The target is a bacterial MoaD/ThiS family protein.

Target sequence: MKVIVESNLHISTLFEPPMEVELEGDGSLQSLLARLNERCRSIRFLEGGSVGDDVHEIVVNGQDLFSMPQGLDTPLREGDRVKVEVYMDPLGGG

Starting nanobody, numbered sequentially along the chain: QVQLVESGGGLVQAGGSLRLSCTASGRTSSIKVVAWFRQAPGKERDRVSAIRLSSPETWYHDSVKGRFTISRDNAKNTVYLQMNSLKPEDTAVYYCAAATYYGAGGPSDYDYWGQGTQVTVSS

In silico complex, binder last:
């Protein structure tokens, strides 16, 4: 399935939101974050099964994860829009 | 590593009140969300209330709104759950949980868990 990733992060050729990301079968939000780690290794989207320290906000179809009962286990669907905002320092995180 | 220690559980009559405490120790600076979950016998673990530590946004399950209040004391690394107007339906083991992601919602988002404290509300 394909989902649309939005973000404040932009890295030419590596991470250019809004972008389509292909997920396996029944992809969860956790599997999406793992896929993003593969695409952009300088950002820790997922660490040890949890949201990585570089991430400050995740919103799925306009709903903050704080309000979602399944959290990272939330199943994604074709065409879902997932916003992943990261912490930005003045040096752009390198 | 973070350790969470709960206290304040017990037996109370319907209409009564209890205050649960959750004190965190260890590397607590990474903690963004603290939540209370409860699990009654034969039921799933449900989130009762949560607080974001940085911008203290709070969340309450509909079944406890207006009766329960979550609060924090930064100086003591402690989060409280004030439970008023208790009902027999509130009987459960209550767990404190902490997450390193500020938007943590479901139970698998939480990295650290206390051992649980029994709350029993008799009619």
């Amino acid at each position: 399935m394909k989902v649309i990733v939005e973000s404040n992060l932009h890295i030419s050729t590596l991470f250019e939101p809004p972008m389509e990301v292909e997920l396996e079968g029944d992809g969860s939000l956790q599997s999406l974050l793992a896929r993003l780690n593969e695409r952009c290794r300088s950002i820790r989207f997922l660490e040890g099964g949890s949201v990585g320290d570089d991430v400050h906000e995740i919103v799925v179809n306009g709903q903050d994860l704080f309000s979602m009962p399944q959290g990272l286990d939330t199943p994604l669907r074709e065409g879902d829009r997932v916003k992943v905002e990261v912490y930005m320092d003045p040096l752009g995180g390198g | 590593q973070v350790q969470l220690v709960e206290s304040g559980g017990g037996l109370v009559q319907a209409g009564g009140s209890l205050r649960l405490s959750c004190t965190a120790s260890g590397r607590t600076s990474s903690i963004k969300v603290v939540a209370w979950f409860r699990q009654a016998p034969g039921k799933e673990r449900d989130r009762v209330s949560a607080i974001r530590l940085s911008s203290p946004e709070t969340w309450y399950h509909d079944s406890v709104k207006g009766r329960f209040t979550i609060s924090r004391d930064n100086a003591k690394n402690t989060v409280y759950l004030q439970m008023n107007s208790l009902k027999p339906e509130d009987t459960a083991v209550y767990y404190c949980a902490a997450a390193t992601y500020y938007g943590a919602g479901g139970p698998s988002d939480y990295d650290y868990w206390g051992q649980g404290t029994q709350v029993t509300v008799s009619s």

All structures and binding effects here are model predictions, so experiments might show something different.

## Mutant 1: Gly105Tyr

Q: The binder's Gly105 lies in CDR3, the third antigen-binding loop. The model cannot place the starting design reliably on the target, so this residue has no known partners. Is predicted binding lost with Gly105Tyr?

A: Yes, predicted binding declines, and the mutant's placement is also uncertain. Glycine allows backbone turns that other residues resist, so tyrosine may strain the loop. The starting design remains the running best.

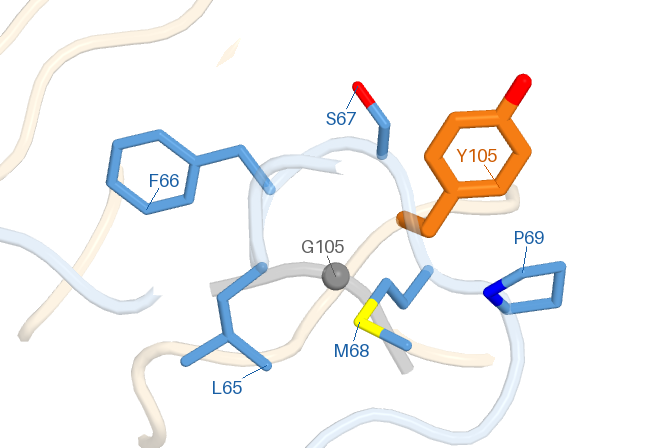
Gly105Tyr near target residues Leu65 to Pro69, with the old side chain in gray, the new one in orange and the target's residues in blue. Each close-up shows one of several predicted models, with close polar atoms joined by dashes; the text goes by what most predictions agree on, which may be fewer bonds.

## Mutant 2: Ser108Met/Asp111Gln

Q: The binder's Ser108 and Asp111, both in CDR3, have no established contacts. Could you tell me whether Ser108Met/Asp111Gln tends to improve or spoil predicted binding?

A: It seems to do neither. The pair adds a hydrophobic side chain and removes a negative charge, yet the binder still finds no settled position. Both mutations may be harmless, or their effects may cancel. Neither is kept.

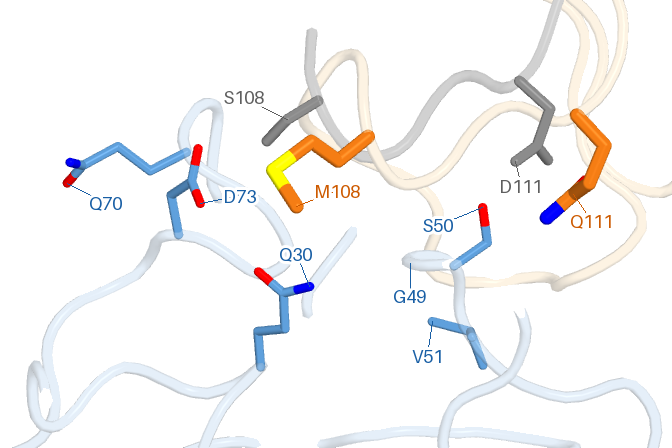
Ser108Met/Asp111Gln, shown with target Gln30, Gly49, Ser50, Val51, Gln70 and Asp73.

## Mutant 3: Tyr101Lys

Q: The binder's Tyr101 is an aromatic CDR3 residue whose partners cannot yet be assigned. Is it true that Tyr101Lys would leave predicted binding unaffected?

A: No, binding is expected to drop. There is no dependable model of this complex, but a flexible, charged lysine may be a poor substitute for a broad ring that can bury surface. Tyr101 stays.

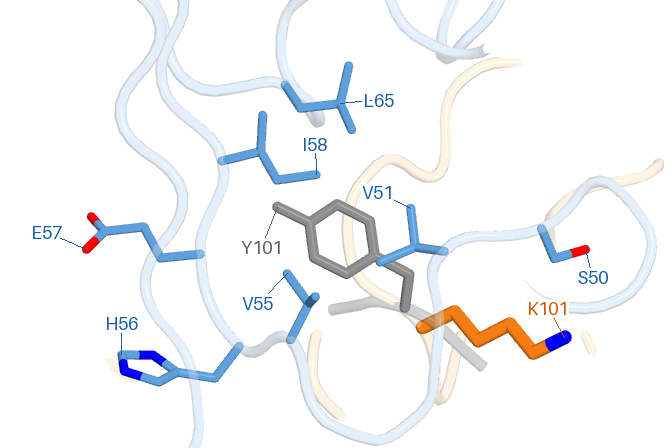
Tyr101Lys, shown with target Ser50, Val51, Val55 to Ile58 and Leu65.

## Mutant 4: Arg52Trp/Gly103Lys

Q: The binder's Arg52 is in CDR2 and its Gly103 in CDR3, both without defined contacts so far. Does Arg52Trp/Gly103Lys improve predicted binding, or is it a liability?

A: It's a liability in the model, and the docking remains unresolved. Losing the arginine's charge could be costly, as could putting a long side chain where there was none. Either or both may be responsible, and the pair is dropped.

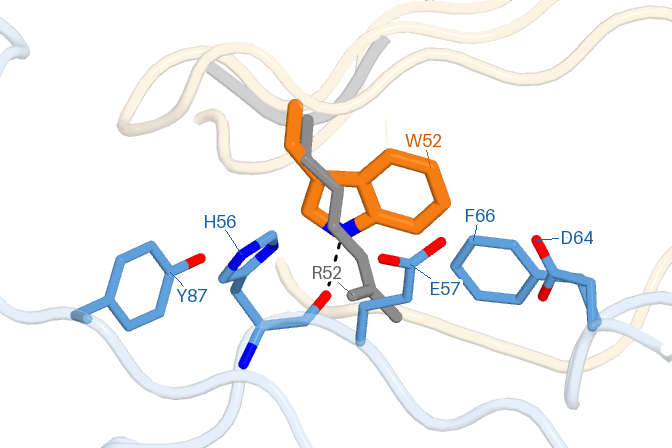
Arg52Trp, with the old binder laid onto the new pose, beside target His56, Glu57, Asp64, Phe66 and Tyr87.

## Mutant 5: Asp111Lys

Q: The binder's Asp111, near the end of CDR3, still has no identifiable partner. Is predicted binding lost with Asp111Lys?

A: No, it's predicted to be about preserved, with the placement still in doubt. Since reversing the charge changes so little, as did the pair containing Asp111Gln, charge here probably matters little in this design. The running best is unchanged.

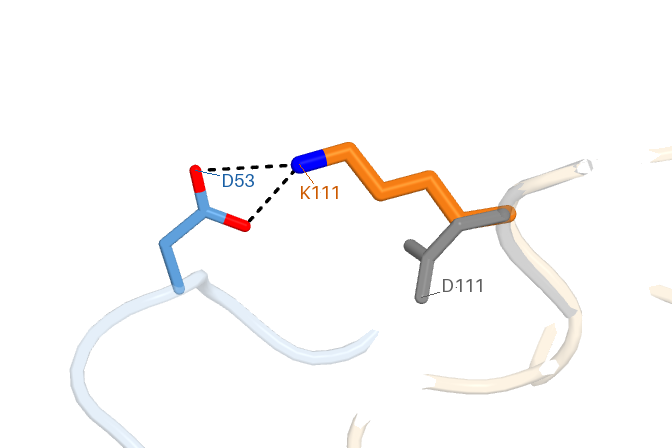
Asp111Lys, with the old binder laid onto the new pose, shown with target Asp53.

## Mutant 6: Ala104Ile

Q: The binder's Ala104 sits between two CDR3 glycines, with no contacts that can be trusted. Would you say Ala104Ile tends to improve or spoil predicted binding?

A: It tends to spoil it in the model. No reliable contacts are available to explain why, though a bulky, branched side chain may hinder the loop from adopting a useful shape. Alanine is retained.

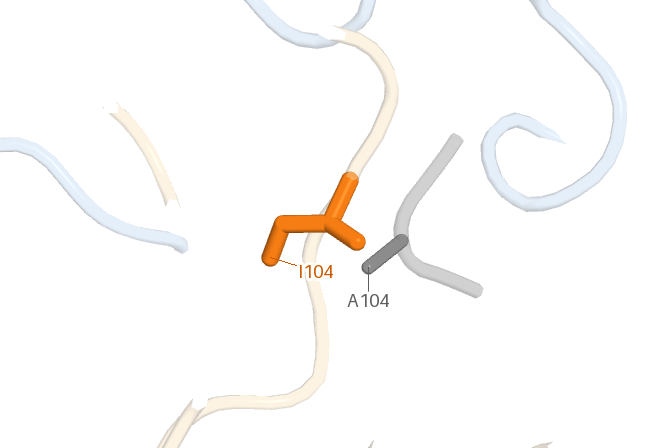
Ala104Ile, with no target residue close enough to be drawn.

## Mutant 7: Ser108Gln/Asp109Glu

Q: The binder's Ser108 and Asp109 are short, polar CDR3 neighbors with no assigned partners. Is it true that Ser108Gln/Asp109Glu would leave predicted binding unaffected?

A: No, predicted binding would rise, and the binder now takes up a well-defined position. Gln108 rests against target Leu72. Glu109 lies against target Gly71 and Leu72 and forms a hydrogen bond to the Leu72 backbone.

Both new side chains are longer, which may let them reach this target loop. Glutamate keeps aspartate's charge while adding one methylene group. The mutations arrive together, so neither can take sole credit. This mutant becomes the running best.

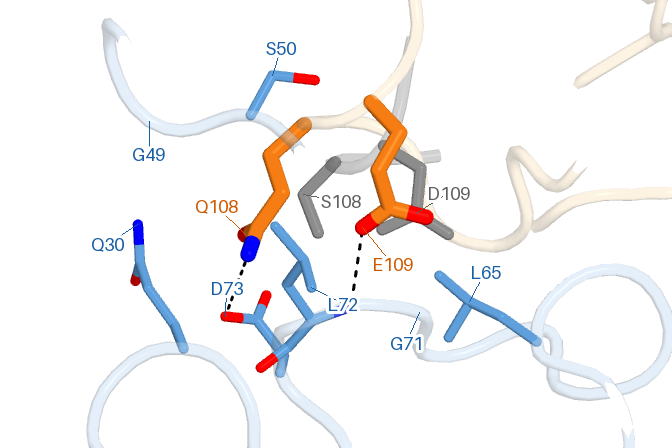
Ser108Gln/Asp109Glu, shown with target Gln30, Gly49, Ser50, Leu65, Gly71, Leu72 and Asp73.

## Mutant 8: Glu109His

Q: In the running best, the binder's Glu109 touches target Gly71 and Leu72 and hydrogen-bonds to the latter's backbone. Does Glu109His improve predicted binding, or is it a liability?

A: It's a serious liability: predicted binding falls sharply and the defined placement disappears. Histidine can form hydrogen bonds, but its rigid ring probably cannot match the geometry of a flexible side chain ending in a carboxylate. Glu109 stays.

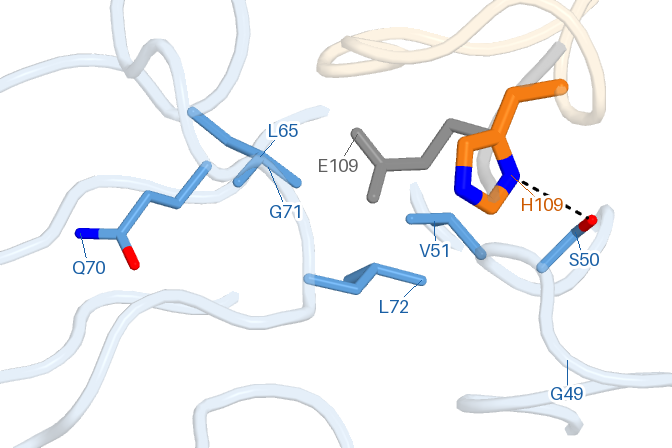
Glu109His, shown with target Gly49 to Val51, Leu65 and Gln70 to Leu72.

## Mutant 9: Glu109Val

Q: The binder's Glu109 offers both surface contact and a hydrogen bond to the target loop at Gly71 and Leu72. Is predicted binding lost with Glu109Val?

A: Yes, predicted binding declines steeply, and the model can no longer seat the binder. Valine is short and its side chain cannot hydrogen-bond. Taken with the histidine result, this suggests that the site needs a well-placed acceptor, and that hydrophobicity near target Leu72 is not enough. The mutation is discarded.

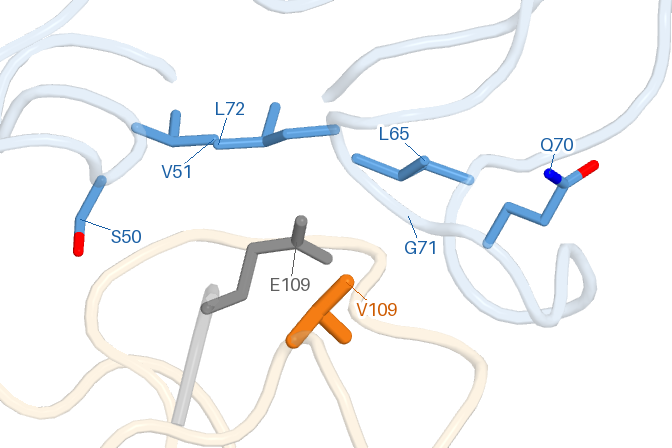
Glu109Val, shown with target Ser50, Val51, Leu65 and Gln70 to Leu72.

## Mutant 10: Ala104Met

Q: In the running best, the binder's Ala104 just grazes target Phe66. Could you let me know whether Ala104Met tends to improve or spoil predicted binding?

A: It spoils predicted binding badly, leaving no dependable arrangement of the two proteins. Methionine is unbranched and flexible, yet like isoleucine earlier it loses to alanine. Size is therefore the likelier problem, whether it crowds the target or distorts the loop. Ala104 stays.

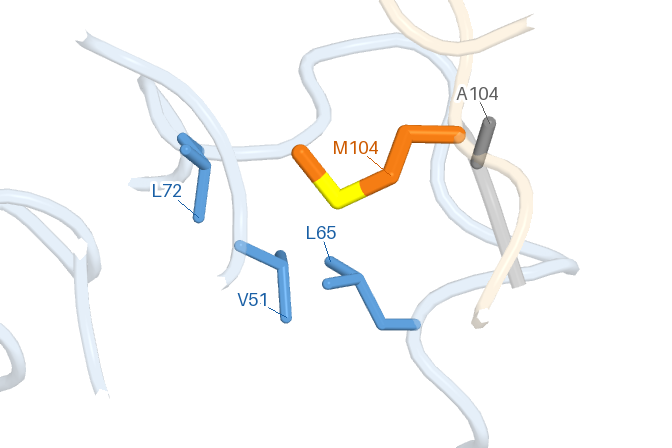
Ala104Met, shown with target Val51, Leu65 and Leu72.

## Mutant 11: Ile51Val/Gly106Leu

Q: The binder's Ile51, in CDR2, brushes target Phe66, while its Gly106, in CDR3, skims target Met68 to Gly71. Is it true that Ile51Val/Gly106Leu would leave predicted binding unaffected?

A: No, computed binding would drop, and the placement becomes uncertain. Valine trims just one carbon, whereas leucine adds a whole side chain where the two loops pass each other. Crowding at 106 is plausible, but this pair cannot separate the two effects. Neither mutation is carried forward.

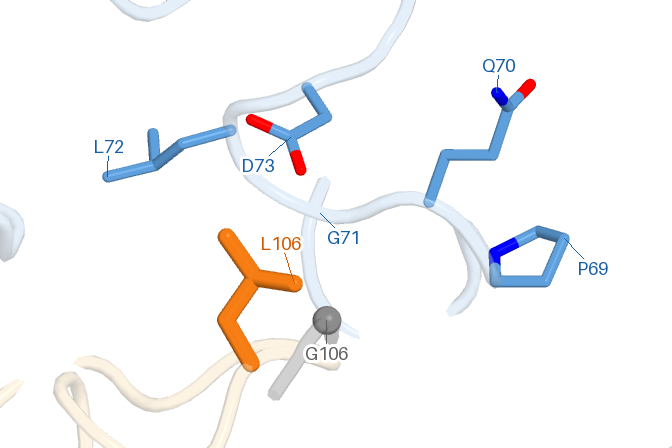
Gly106Leu, shown with target residues Pro69 to Asp73.

## Mutant 12: Arg52Ser

Q: The binder's Arg52 forms a salt bridge with target Asp64 and lies against target Phe66. Does Arg52Ser improve predicted binding, or is it a liability?

A: It's a major liability in the prediction, and the binder loses its settled position. Serine has neither the charge to pair with Asp64 nor the length to cover Phe66, and arginine probably matters because it does both. The earlier pair containing Arg52Trp fits this reading without proving it. Arg52 is retained.

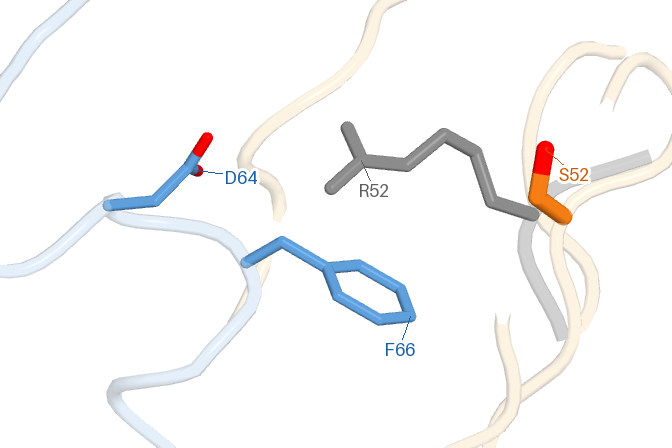
Arg52Ser, with the mutant laid onto the earlier design's pose, beside target Asp64 and Phe66.

## Mutant 13: Gly106Ile

Q: The binder's Gly106 makes only glancing contact with target Met68, Pro69, Gln70 and Gly71. Is predicted binding lost with Gly106Ile?

A: Yes, predicted binding declines greatly, and no reliable complex emerges. This time the position is changed alone. Together with the pair containing leucine, the result suggests that bulk does not fit here, or that the loop needs glycine's backbone freedom. Light contact need not mean spare room. Gly106 stays.

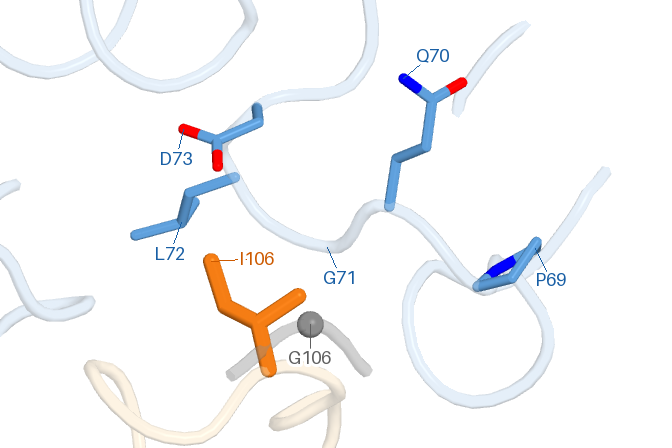
Gly106Ile, shown with target residues Pro69 to Asp73.

## Mutant 14: Gln108Gly

Q: The binder's Gln108 leans on target Leu72. Can you tell me whether Gln108Gly tends to improve or spoil predicted binding?

A: It tends to spoil predicted binding, and the docking turns doubtful. Glycine removes the side chain that meets Leu72 and may also loosen the loop. The loss is smaller than with either replacement of Glu109, which suggests a supporting role for glutamine. The running best keeps Gln108.

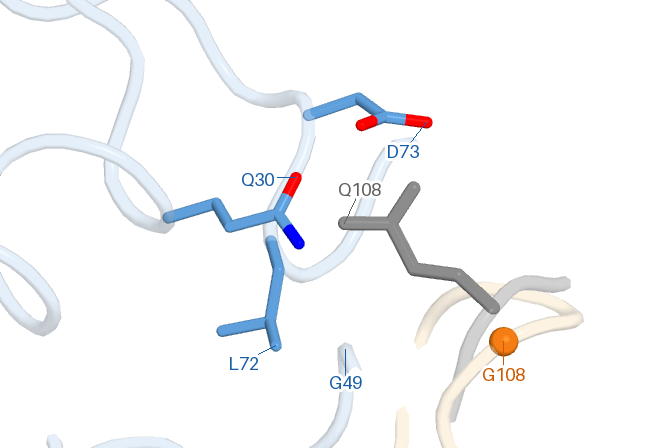
Gln108Gly, shown with target Gln30, Gly49, Leu72 and Asp73.

## Mutant 15: Leu53Phe

Q: The binder's Leu53 follows Arg52 in CDR2 and has no consistent contact with the target. Is it true that Leu53Phe would leave predicted binding unaffected?

A: No, binding is predicted to rise. Phe53 makes no lasting contact with the target either, so the contacts do not explain the gain. The ring might steady the loop carrying Arg52, but that is conjecture. Leu53Phe joins Ser108Gln/Asp109Glu in the running best.

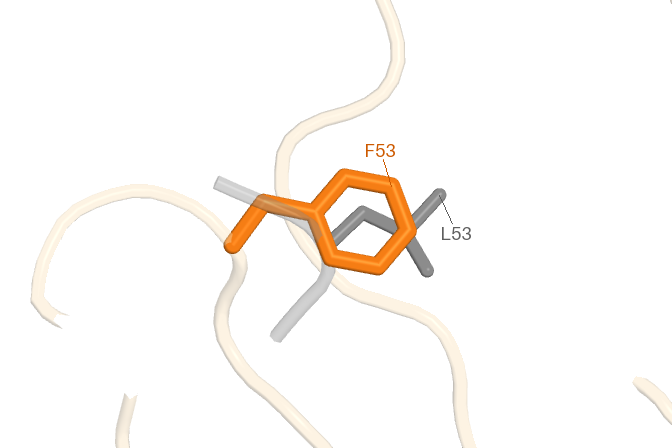
Leu53Phe, with no target residue near enough to be drawn.

## Mutant 16: Tyr102His

Q: The binder's Tyr102, in CDR3, lightly touches target His56, Asp64 and Phe66. Does Tyr102His improve predicted binding, or is it a liability?

A: It improves predicted binding. His102 sits against target His56 and hydrogen-bonds to its backbone, on a strand of the target. The smaller ring, with its polar nitrogens, probably fits this spot more precisely than tyrosine does.

The gain comes despite two apparent costs elsewhere. The binder's Glu57 now lies near the similarly charged target Asp64, and the binder's Gln108 loses a backbone hydrogen bond with target Ser50. This mutant becomes the running best.

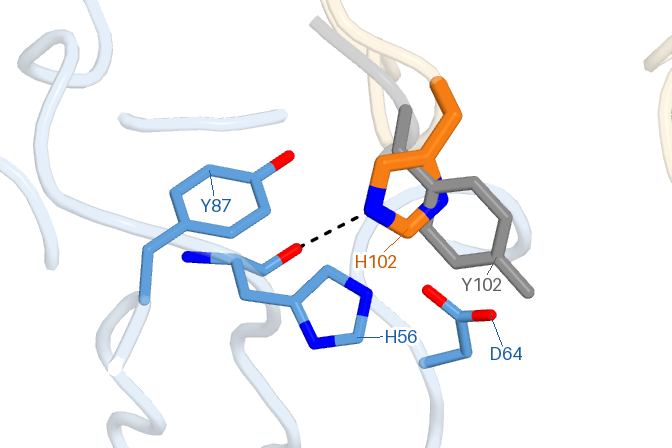
Tyr102His, shown with target His56, Asp64 and Tyr87.

## What the predictions favor

The best design overall carries Leu53Phe/Tyr102His/Ser108Gln/Asp109Glu. It is predicted to bind far better than the starting nanobody, and its interface is modelled with confidence.

Final sequence: QVQLVESGGGLVQAGGSLRLSCTASGRTSSIKVVAWFRQAPGKERDRVSAIRFSSPETWYHDSVKGRFTISRDNAKNTVYLQMNSLKPEDTAVYYCAAATYHGAGGPQEYDYWGQGTQVTVSS

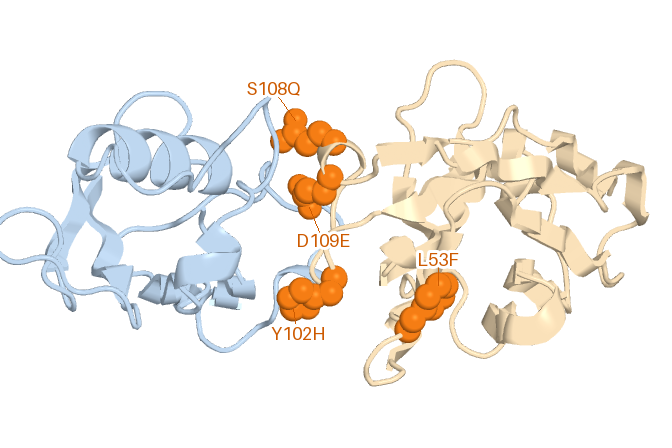
The whole final complex, with the target in pale blue, the binder in pale orange and the side chains that differ from the start as orange spheres.

The modelled interface centers on target Phe66, in a short helix. The binder's Val33, Ala50, Arg52, Glu57 and Trp59 gather around it, while its framework Arg47 and the backbone of its Gly103 hydrogen-bond to the Phe66 backbone. Trp59 also covers target Ser67 and hydrogen-bonds to its backbone, and both Trp59 and Arg47 meet target Pro69. Most of these binder residues are never mutated, so their roles rest on the structure alone. The clearest preference here is for a long, positive side chain at 52, where arginine pairs with target Asp64.

At target His56, the predictions favor rings that can also hydrogen-bond to the backbone: tyrosine at binder position 101, which additionally touches target Val51, and histidine at 102. At the target loop from Gly71 to Asp73, they favor long polar side chains: glutamate at 109 for the Leu72 backbone, and glutamine at 108, which hydrogen-bonds to Asp73 in the final model. Phenylalanine at 53 is favored over leucine without an evident contact.

The predictions argue against bulk at binder positions 104 to 106, lysine at 101, and giving up Arg52, Gln108 or Glu109. Charge at 111 appears to matter little, at least in the starting design. Overall, they favor a binder that encloses Phe66, answers Asp64 with a positive charge and hydrogen-bonds to the target's exposed backbone, while keeping the middle of CDR3 small.